# Mutations in a minibinder modelled against a ribonuclease P protein

The binder covered a stretch of β-sheet and its flanking helices on the ribonuclease P protein component from Chloroflexota, a surface of hydrophobic side chains bordered by basic ones. All structures and outcomes were computed rather than measured, so every effect on binding is a prediction.

Target sequence: MRRRADFDRVFQQGRHNSARLLALRSVPNEAQWTRCGYAVPKRVGNAVTRNLVRRRLREITRSLPVAEGYDLVISVRAEAAQATFAALKAELMLLLKRARLLEAPAEPRSRS

Starting binder, a 64-residue helical miniprotein: MSEKAVKKALAKVMGLSLEEVEELLSDPGYEFFFKSALEEFPPESPEEVEELAENIAEGFKDMQ

Folding the sequences together gives this model.
């Protein structure tokens, strides 16, 4: 059953963080899994470029210890068209940390 | 530009009826994505409505 009032309340309780290349919105879901959607506007480039950026973000998200139980939306800003993979990864990590969506991995942080 | 206009464009892009789009959006994750994209990229013309709908349709493929 879908209730509009319940959805509107959940959307208003979602978190939003943005930076130069990317923006991240997140909200807890009732599933046990995190789902991630990527919004890549035409200002980023042609279809080949947009698919490349989408694939890179998907790879980065999969490589990171993202908390489960959330719906995530990663929106790509026009400046990302020329971004390196490393720049995209760094910024997505930053946004996930700000949203407290990075779980502490088992591997040690030797430099901090 | 209204949420309804974007839903109509989304139906057209996806080859679905409006009822099928509403059923798709009954999934809270798909609706969250839809509203998030609309908020982040608010369209100011009919052309931008179409572009946003295309963006959203493509994004749904990653959410399954």
């Amino acid at each position: 059953m879908r209730r509009r009032a319940d959805f509107d309340r959940v959307f208003q309780q979602g978190r939003h963080n943005s930076a130069r290349l990317l923006a991240l919105r997140s909200v807890p879901n009732e599933a046990q899994w995190t789902r991630c959607g990527y919004a890549v506007p035409k200002r980023v480039g042609n279809a080949v470029t947009r698919n490349l950026v989408r694939r890179r973000l998907r790879e980065i998200t999969r490589s990171l210890p993202v908390a489960e139980g959330y719906d995530l939306v990663i929106s790509v800003r026009a400046e990302a068209a020329q971004a390196t993979f490393a720049a995209l990864k760094a910024e997505l990590m930053l946004l996930l940390k700000r949203a407290r969506l990075l779980e502490a991995p088992a591997e040690p942080r030797s430099r901090s | 530009m209204s949420e309804k206009a974007v839903k109509k464009a989304l139906a057209k892009v996806m080859g679905l009826s409006l009822e099928e789009v509403e059923e798709l959006l009954s999934d809270p994750g798909y609706e969250f994505f839809f509203k998030s994209a609309l908020e982040e990229f608010p369209p100011e013309s009919p052309e931008e409505v179409e572009e946003l709908a295309e963006n959203i349709a493509e994004g749904f493929k990653d959410m399954q």

Each candidate was made from the running best and compared with it. Mutations always refer to the binder.

1. Lys35Leu with Asn55Phe was predicted to improve binding. In helix 3, Leu35 lay against target Val10, whereas the lysine had touched target Phe7 and Phe11 and paired with Asp8. In helix 4, Phe55 gave up a hydrogen bond to the backbone of target Val40 but extended the packing from Ala39 and Val40 to Pro41. Added nonpolar contact may have outweighed the lost polar bonds. Both mutations were carried forward.

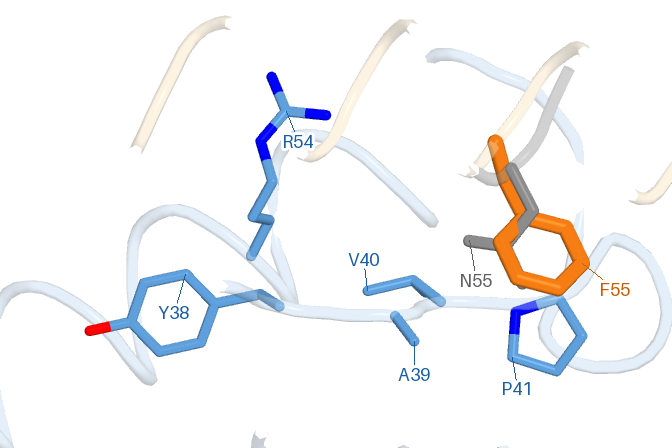
Asn55Phe beside target Ala39, Val40 and Pro41, with the old side chain gray, the new one orange and target residues blue. Here and below, any dashes link polar atoms that lie close in one sampled model; the text goes by what most predictions agree on, which may be fewer bonds.

2. Met1Trp and Glu39Tyr were together predicted to impair binding. The N-terminal methionine had only grazed target Arg3, and tryptophan found no lasting partner. Tyr39, in helix 3, stayed against target Arg25 but exchanged Phe7 for Phe11. Removing an acid beside an arginine may have been costly, and the pair was discarded.

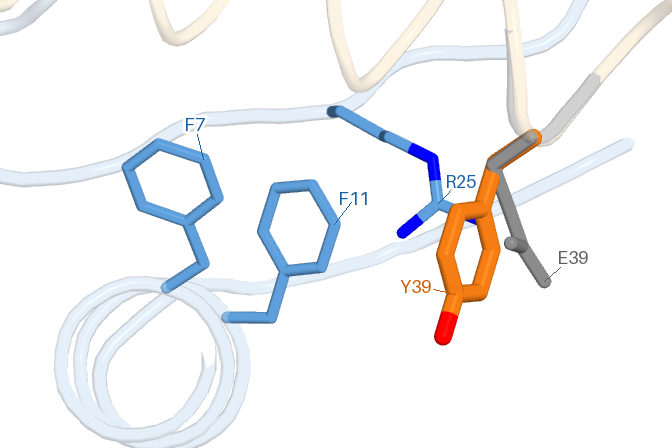
Glu39Tyr with target Phe7, Phe11 and Arg25.

3. Phe33Leu with Phe41Leu was predicted to impair binding severely, and the complex could not be modelled with confidence. Phe33 had rested on target Gly37, Tyr38, Ala39 and Val73, and Phe41, in the loop after helix 3, on target Pro41 and Ser75. Small side chains leave this part of the sheet open, and leucine may have covered it less well than a flat ring.

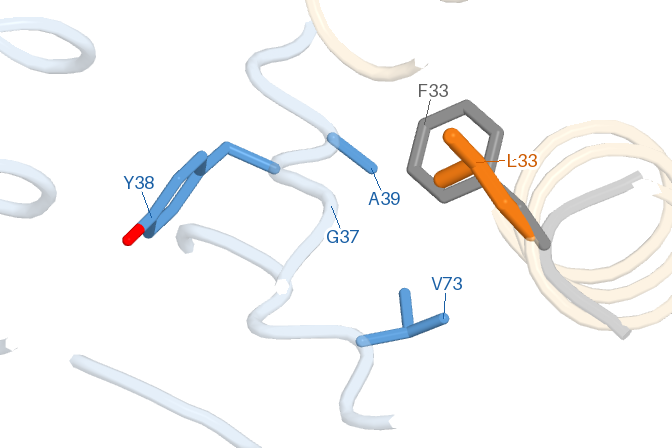
Phe33Leu over target Gly37, Tyr38, Ala39 and Val73.

4. Improved binding was predicted for Glu31Met with Glu51Asp. Met31, in helix 3, lost the glutamate's salt bridge to target Arg9 and made no persistent contact in this model. Asp51, in helix 4, still packed against target Lys42 and added a hydrogen bond to its backbone, plausibly because the shorter side chain placed its carboxylate better. The pair entered the running best, although binder Glu58 lost salt bridges to target Arg50 and Arg54.

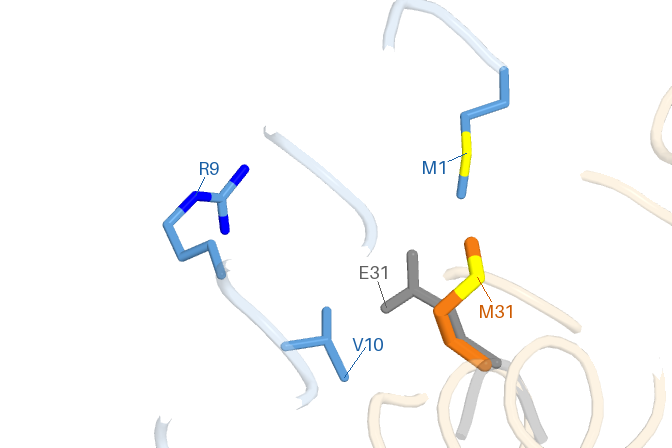
Glu31Met near target Met1, Arg9 and Val10.

5. The combination of Lys7Ala and Met63Phe was predicted to impair binding. Binder position 7, in helix 1, had no regular contact before or after. Near the C-terminus, Met63 had touched target Gly37, while Phe63 also reached Arg35, Cys36 and Asp71. This wider contact did not account for the decline, and neither mutation was kept.

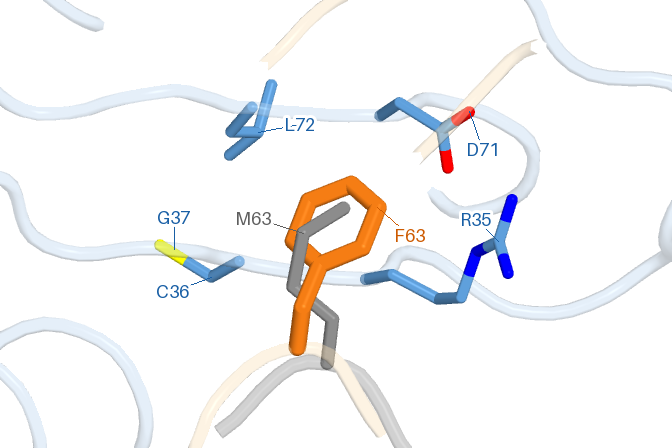
Met63Phe with target Arg35, Cys36, Gly37 and Asp71.

6. Phe33Gly, Glu40Phe and Phe41Tyr were predicted to impair binding greatly, leaving no reliable placement of the binder. Glycine removed the ring that had covered the sheet and could also have destabilized helix 3. Phe40 could not reproduce the glutamate's salt bridges to target Arg25 and Arg77, and Tyr41 added a hydroxyl to the ring that had met target Pro41. Any of these could have contributed.

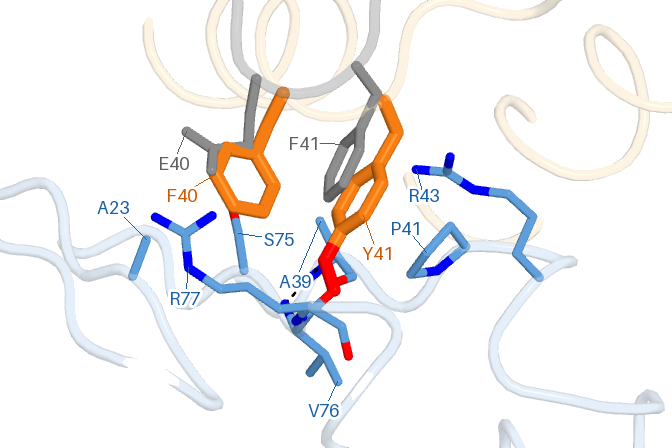
Phe41Tyr and Glu40Phe near target Pro41, Ser75 and Arg77.

7. Lys7Met, Asp27Glu and Ser36Val were predicted to impair binding. Met7 remained out of contact, and Glu27 preserved the binder loop's salt bridge to target Arg35. Ser36, in helix 3, had touched only target Val73, whereas valine also met Phe11 and Arg25. Binder Glu39 lost contact with target Arg25, and Glu40 with target Arg77, suggesting that the added bulk disturbed its neighbours.

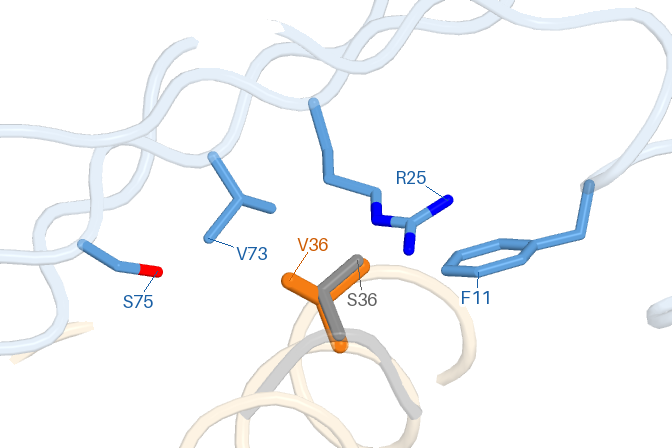
Ser36Val among target Phe11, Arg25 and Val73.

8. A large impairment of binding was predicted for Phe32Gln with Glu40Ala, which gave no dependable model of the complex. Phe32, in helix 3, had nestled among target Phe11, Arg25, Ser26, Val27, Asp71 and Val73. Glutamine offered little nonpolar surface for that site, and alanine removed the charge that had paired with target Arg25 and Arg77.

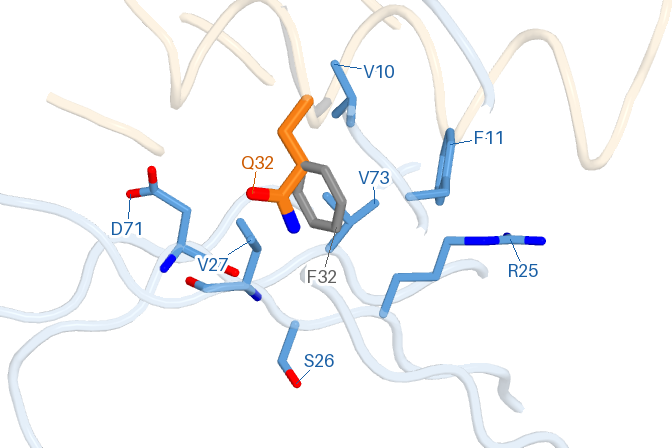
Phe32Gln, laid onto the earlier design's pose, with target Phe11, Arg25, Val27 and Val73.

9. Leu35Glu with Ser36Thr was predicted to impair binding. Leu35 by then lay against target Phe7 and Phe11, and glutamate, a poorer match for aromatic rings, retained only Phe7. Thr36 touched target Arg25 as well as Val73. Binder Glu39 and Glu40 lost the same contacts as with valine, again consistent with crowding.

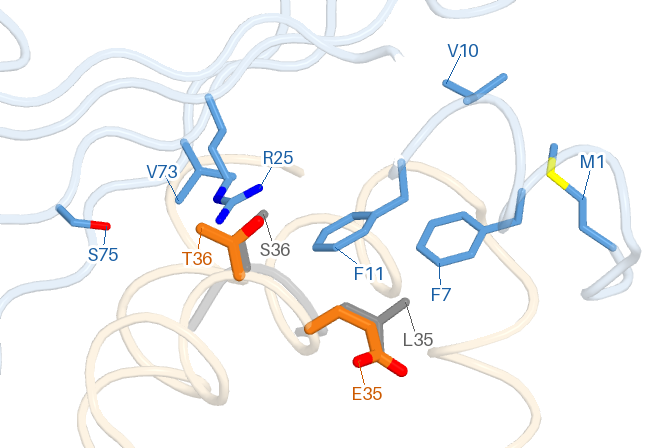
Ser36Thr and Leu35Glu with target Phe7, Phe11, Arg25 and Val73.

10. Phe32Tyr and Glu40His were predicted to impair binding sharply. Tyr32 kept most of the phenylalanine's contacts, losing target Asp71 and hydrogen-bonding to the backbone of target Ser26. His40 formed hydrogen bonds to target Arg25 and Ser75 in place of the glutamate's salt bridges. Neutral hydrogen bonds may have been a poor substitute for charge pairing, or the hydroxyl may have fitted badly.

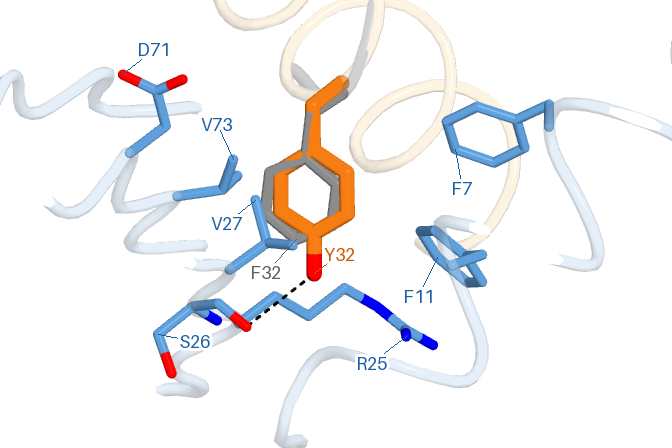
Phe32Tyr with target Phe11, Arg25, Ser26, Val27 and Asp71.

11. Glu44Lys, Pro46Ala and Glu58Arg were predicted to improve binding. Binder positions 44 and 46, in the loop and at the start of helix 4, stayed clear of the target. Glu58 had only brushed target Arg54, whereas the new arginine packed against it despite their like charges, and binder Asp51 gained contact with target Pro41. Arginines can stack, but the contacts did not clearly explain the gain. All three mutations joined the running best.

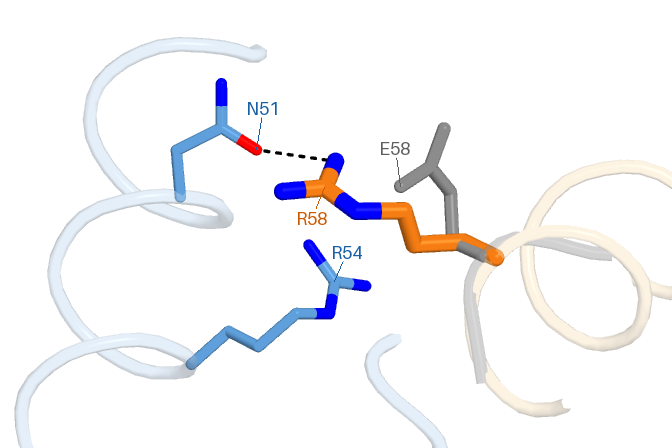
Glu58Arg beside target Asn51 and Arg54.

12. Restoring two starting residues, through Asp51Glu and Phe55Asn, was predicted to impair binding. Glu51 still touched target Lys42 but lost the backbone hydrogen bond and the contact with Pro41. Asn55 hydrogen-bonded to target Arg54 and the Val40 backbone, yet no longer covered Ala39 or Pro41. A close fit around this target loop appeared to matter more than added polar bonds.

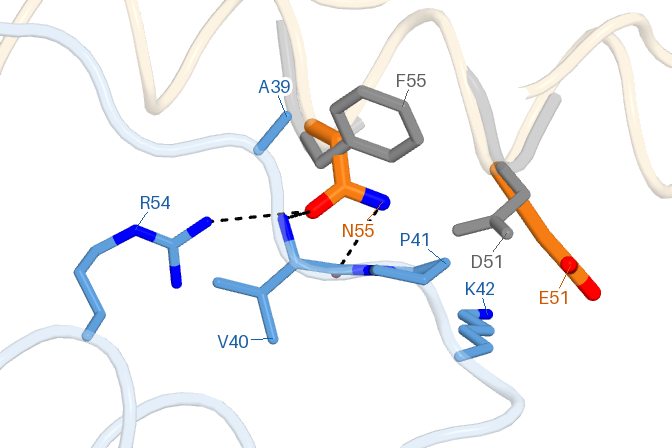
Phe55Asn and Asp51Glu along target Ala39, Val40, Pro41 and Lys42.

13. Phe34Tyr with Ser36Ile was predicted to impair binding substantially. Neither ring at binder position 34, in helix 3, engaged the target, so any effect there was probably indirect. Ile36 reached beyond target Val73 to Phe11 and Arg25, while binder Glu39 and Glu40 exchanged packing for polar contacts with target Arg25 and Ser75, respectively. As with valine and threonine, a branched side chain may have been too bulky here.

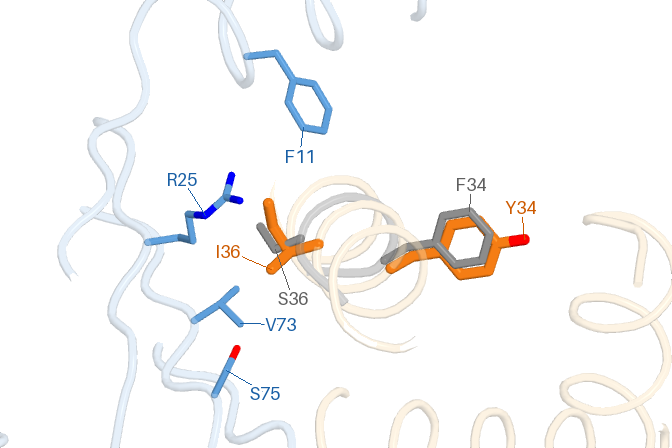
Ser36Ile and Phe34Tyr, with target Phe11, Arg25, Val73 and Ser75.

14. Binding was predicted to be heavily impaired by Leu25Tyr, Ser26Tyr and Phe55Asn. In helix 2, where both original residues had only skimmed the target, Tyr25 made no stable contact and Tyr26 lay against target Arg3. Asn55 regained its hydrogen bond to the backbone of target Val40 but lost Pro41. Salt bridges from binder Glu54 to target Lys42 and from binder Asp62 to target Arg54 also disappeared, suggesting a looser hold by helix 4.

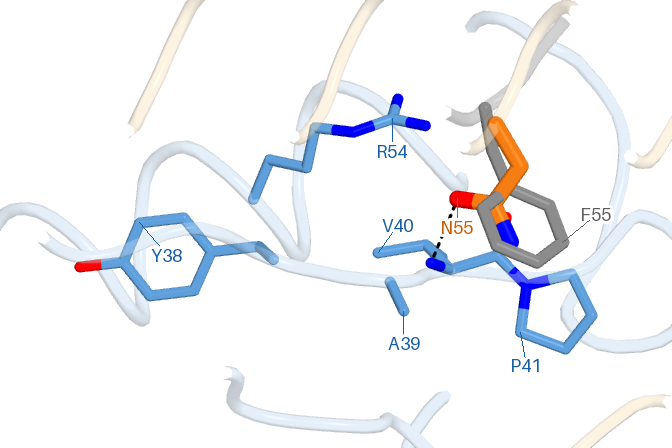
Phe55Asn with target Ala39, Val40, Pro41 and Arg54.

15. Glu40Asn, Asp51Gln and Gly59Glu were predicted to impair binding markedly, and the binder adopted a different pose. Asn40 left target His16, Arg25 and Ser75 for glancing contacts around Phe11, and Gln51 moved from target Pro41 and Lys42 to Arg3. Gly59, in helix 4, had sat just over target Gly37 and Tyr38, perhaps leaving no room for a side chain. Glu59 instead paired with target Arg25, close to the like-charged Asp8.

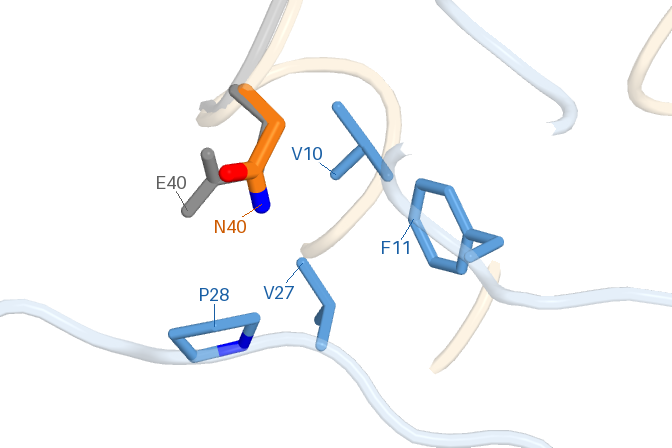
Glu40Asn, with the old binder laid onto the new pose, near target Val10, Phe11, Val27 and Pro28.

16. Glu48Met, Asp51Arg and Glu54Asp, all in helix 4, were predicted to impair binding severely, and no trustworthy pose emerged. Glu48 had been at the fringe of target Arg43, while Asp51 and Glu54 had both engaged target Lys42. Removing one acid, reversing the charge of another and shortening the third probably spoiled the match to this basic patch.

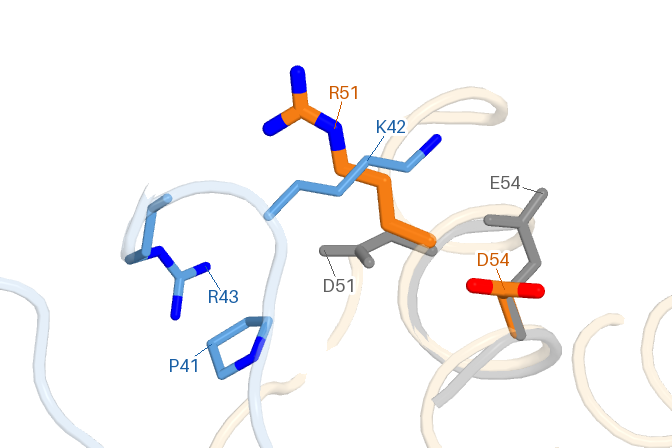
Asp51Arg and Glu54Asp, laid onto the earlier design's pose, near target Pro41, Lys42 and Arg43.

17. Glu39Thr with Phe55Glu was predicted to impair binding. Thr39 kept target Phe11 but no longer reached Arg25. Glu55 formed a salt bridge with target Arg54 and a hydrogen bond to the Val40 backbone, but lost Pro41. Binder Asp51 also left target Pro41 and traded its backbone hydrogen bond for a salt bridge to Lys42. Once more, polar bonds seemed not to make up for the aromatic ring.

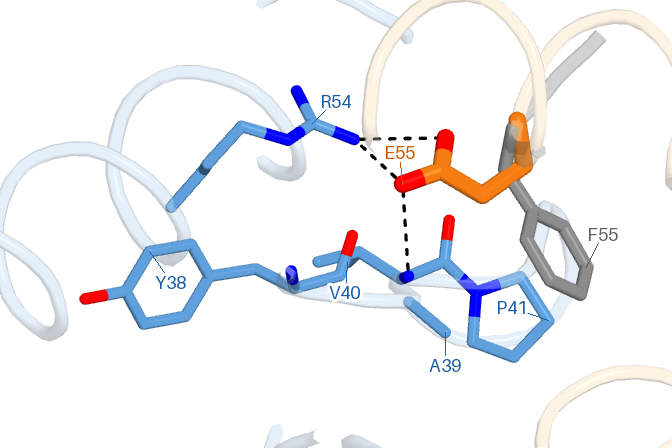
Phe55Glu with target Ala39, Val40, Pro41 and Arg54.

The best design overall was candidate 11, which carried Glu31Met, Lys35Leu, Glu44Lys, Pro46Ala, Glu51Asp, Asn55Phe and Glu58Arg. It was predicted to bind far better than the starting binder, and its interface was modelled with confidence.

Final sequence: MSEKAVKKALAKVMGLSLEEVEELLSDPGYMFFFLSALEEFPPKSAEEVEDLAEFIARGFKDMQ

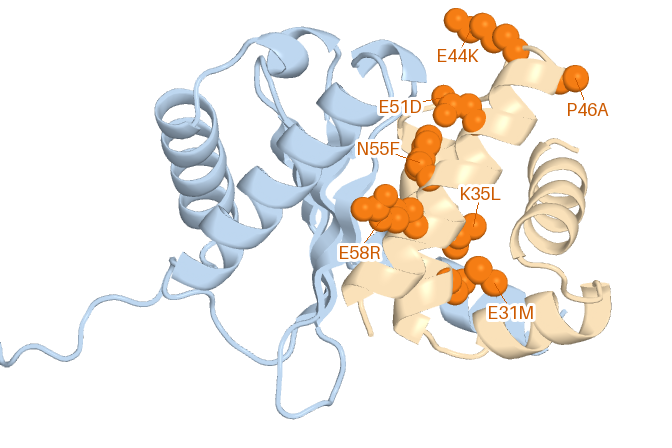
The final complex, with the target pale blue, the binder pale orange and side chains that differ from the start as orange spheres.

Because mutations were always made in groups, the preference at any single position remained an inference. The predictions favored phenylalanines at binder positions 32 and 33, on the sheet around target Val73, and at 41 and 55, around target Pro41. They also favored nonpolar Leu35 and Met31, which in the final model lay against target Phe11 and Phe7, respectively. Acids suited the basic rim, with binder Glu39 and Glu40 at target Arg25, and Asp51 and Glu54 at target Lys42. Binder Asp27 and Asp62, paired with target arginines, persisted without being tested by removal of their charge, while binder Arg58 showed that a like charge could be accommodated at the edge.

The predictions favored keeping small residues at binder positions 36 and, more tentatively, 59. They argued against branched side chains at 36, loss of the acid at 40 or 51, replacement of the phenylalanines at 32, 33 and 41, and polar residues at 55, even where a substitute made new contacts.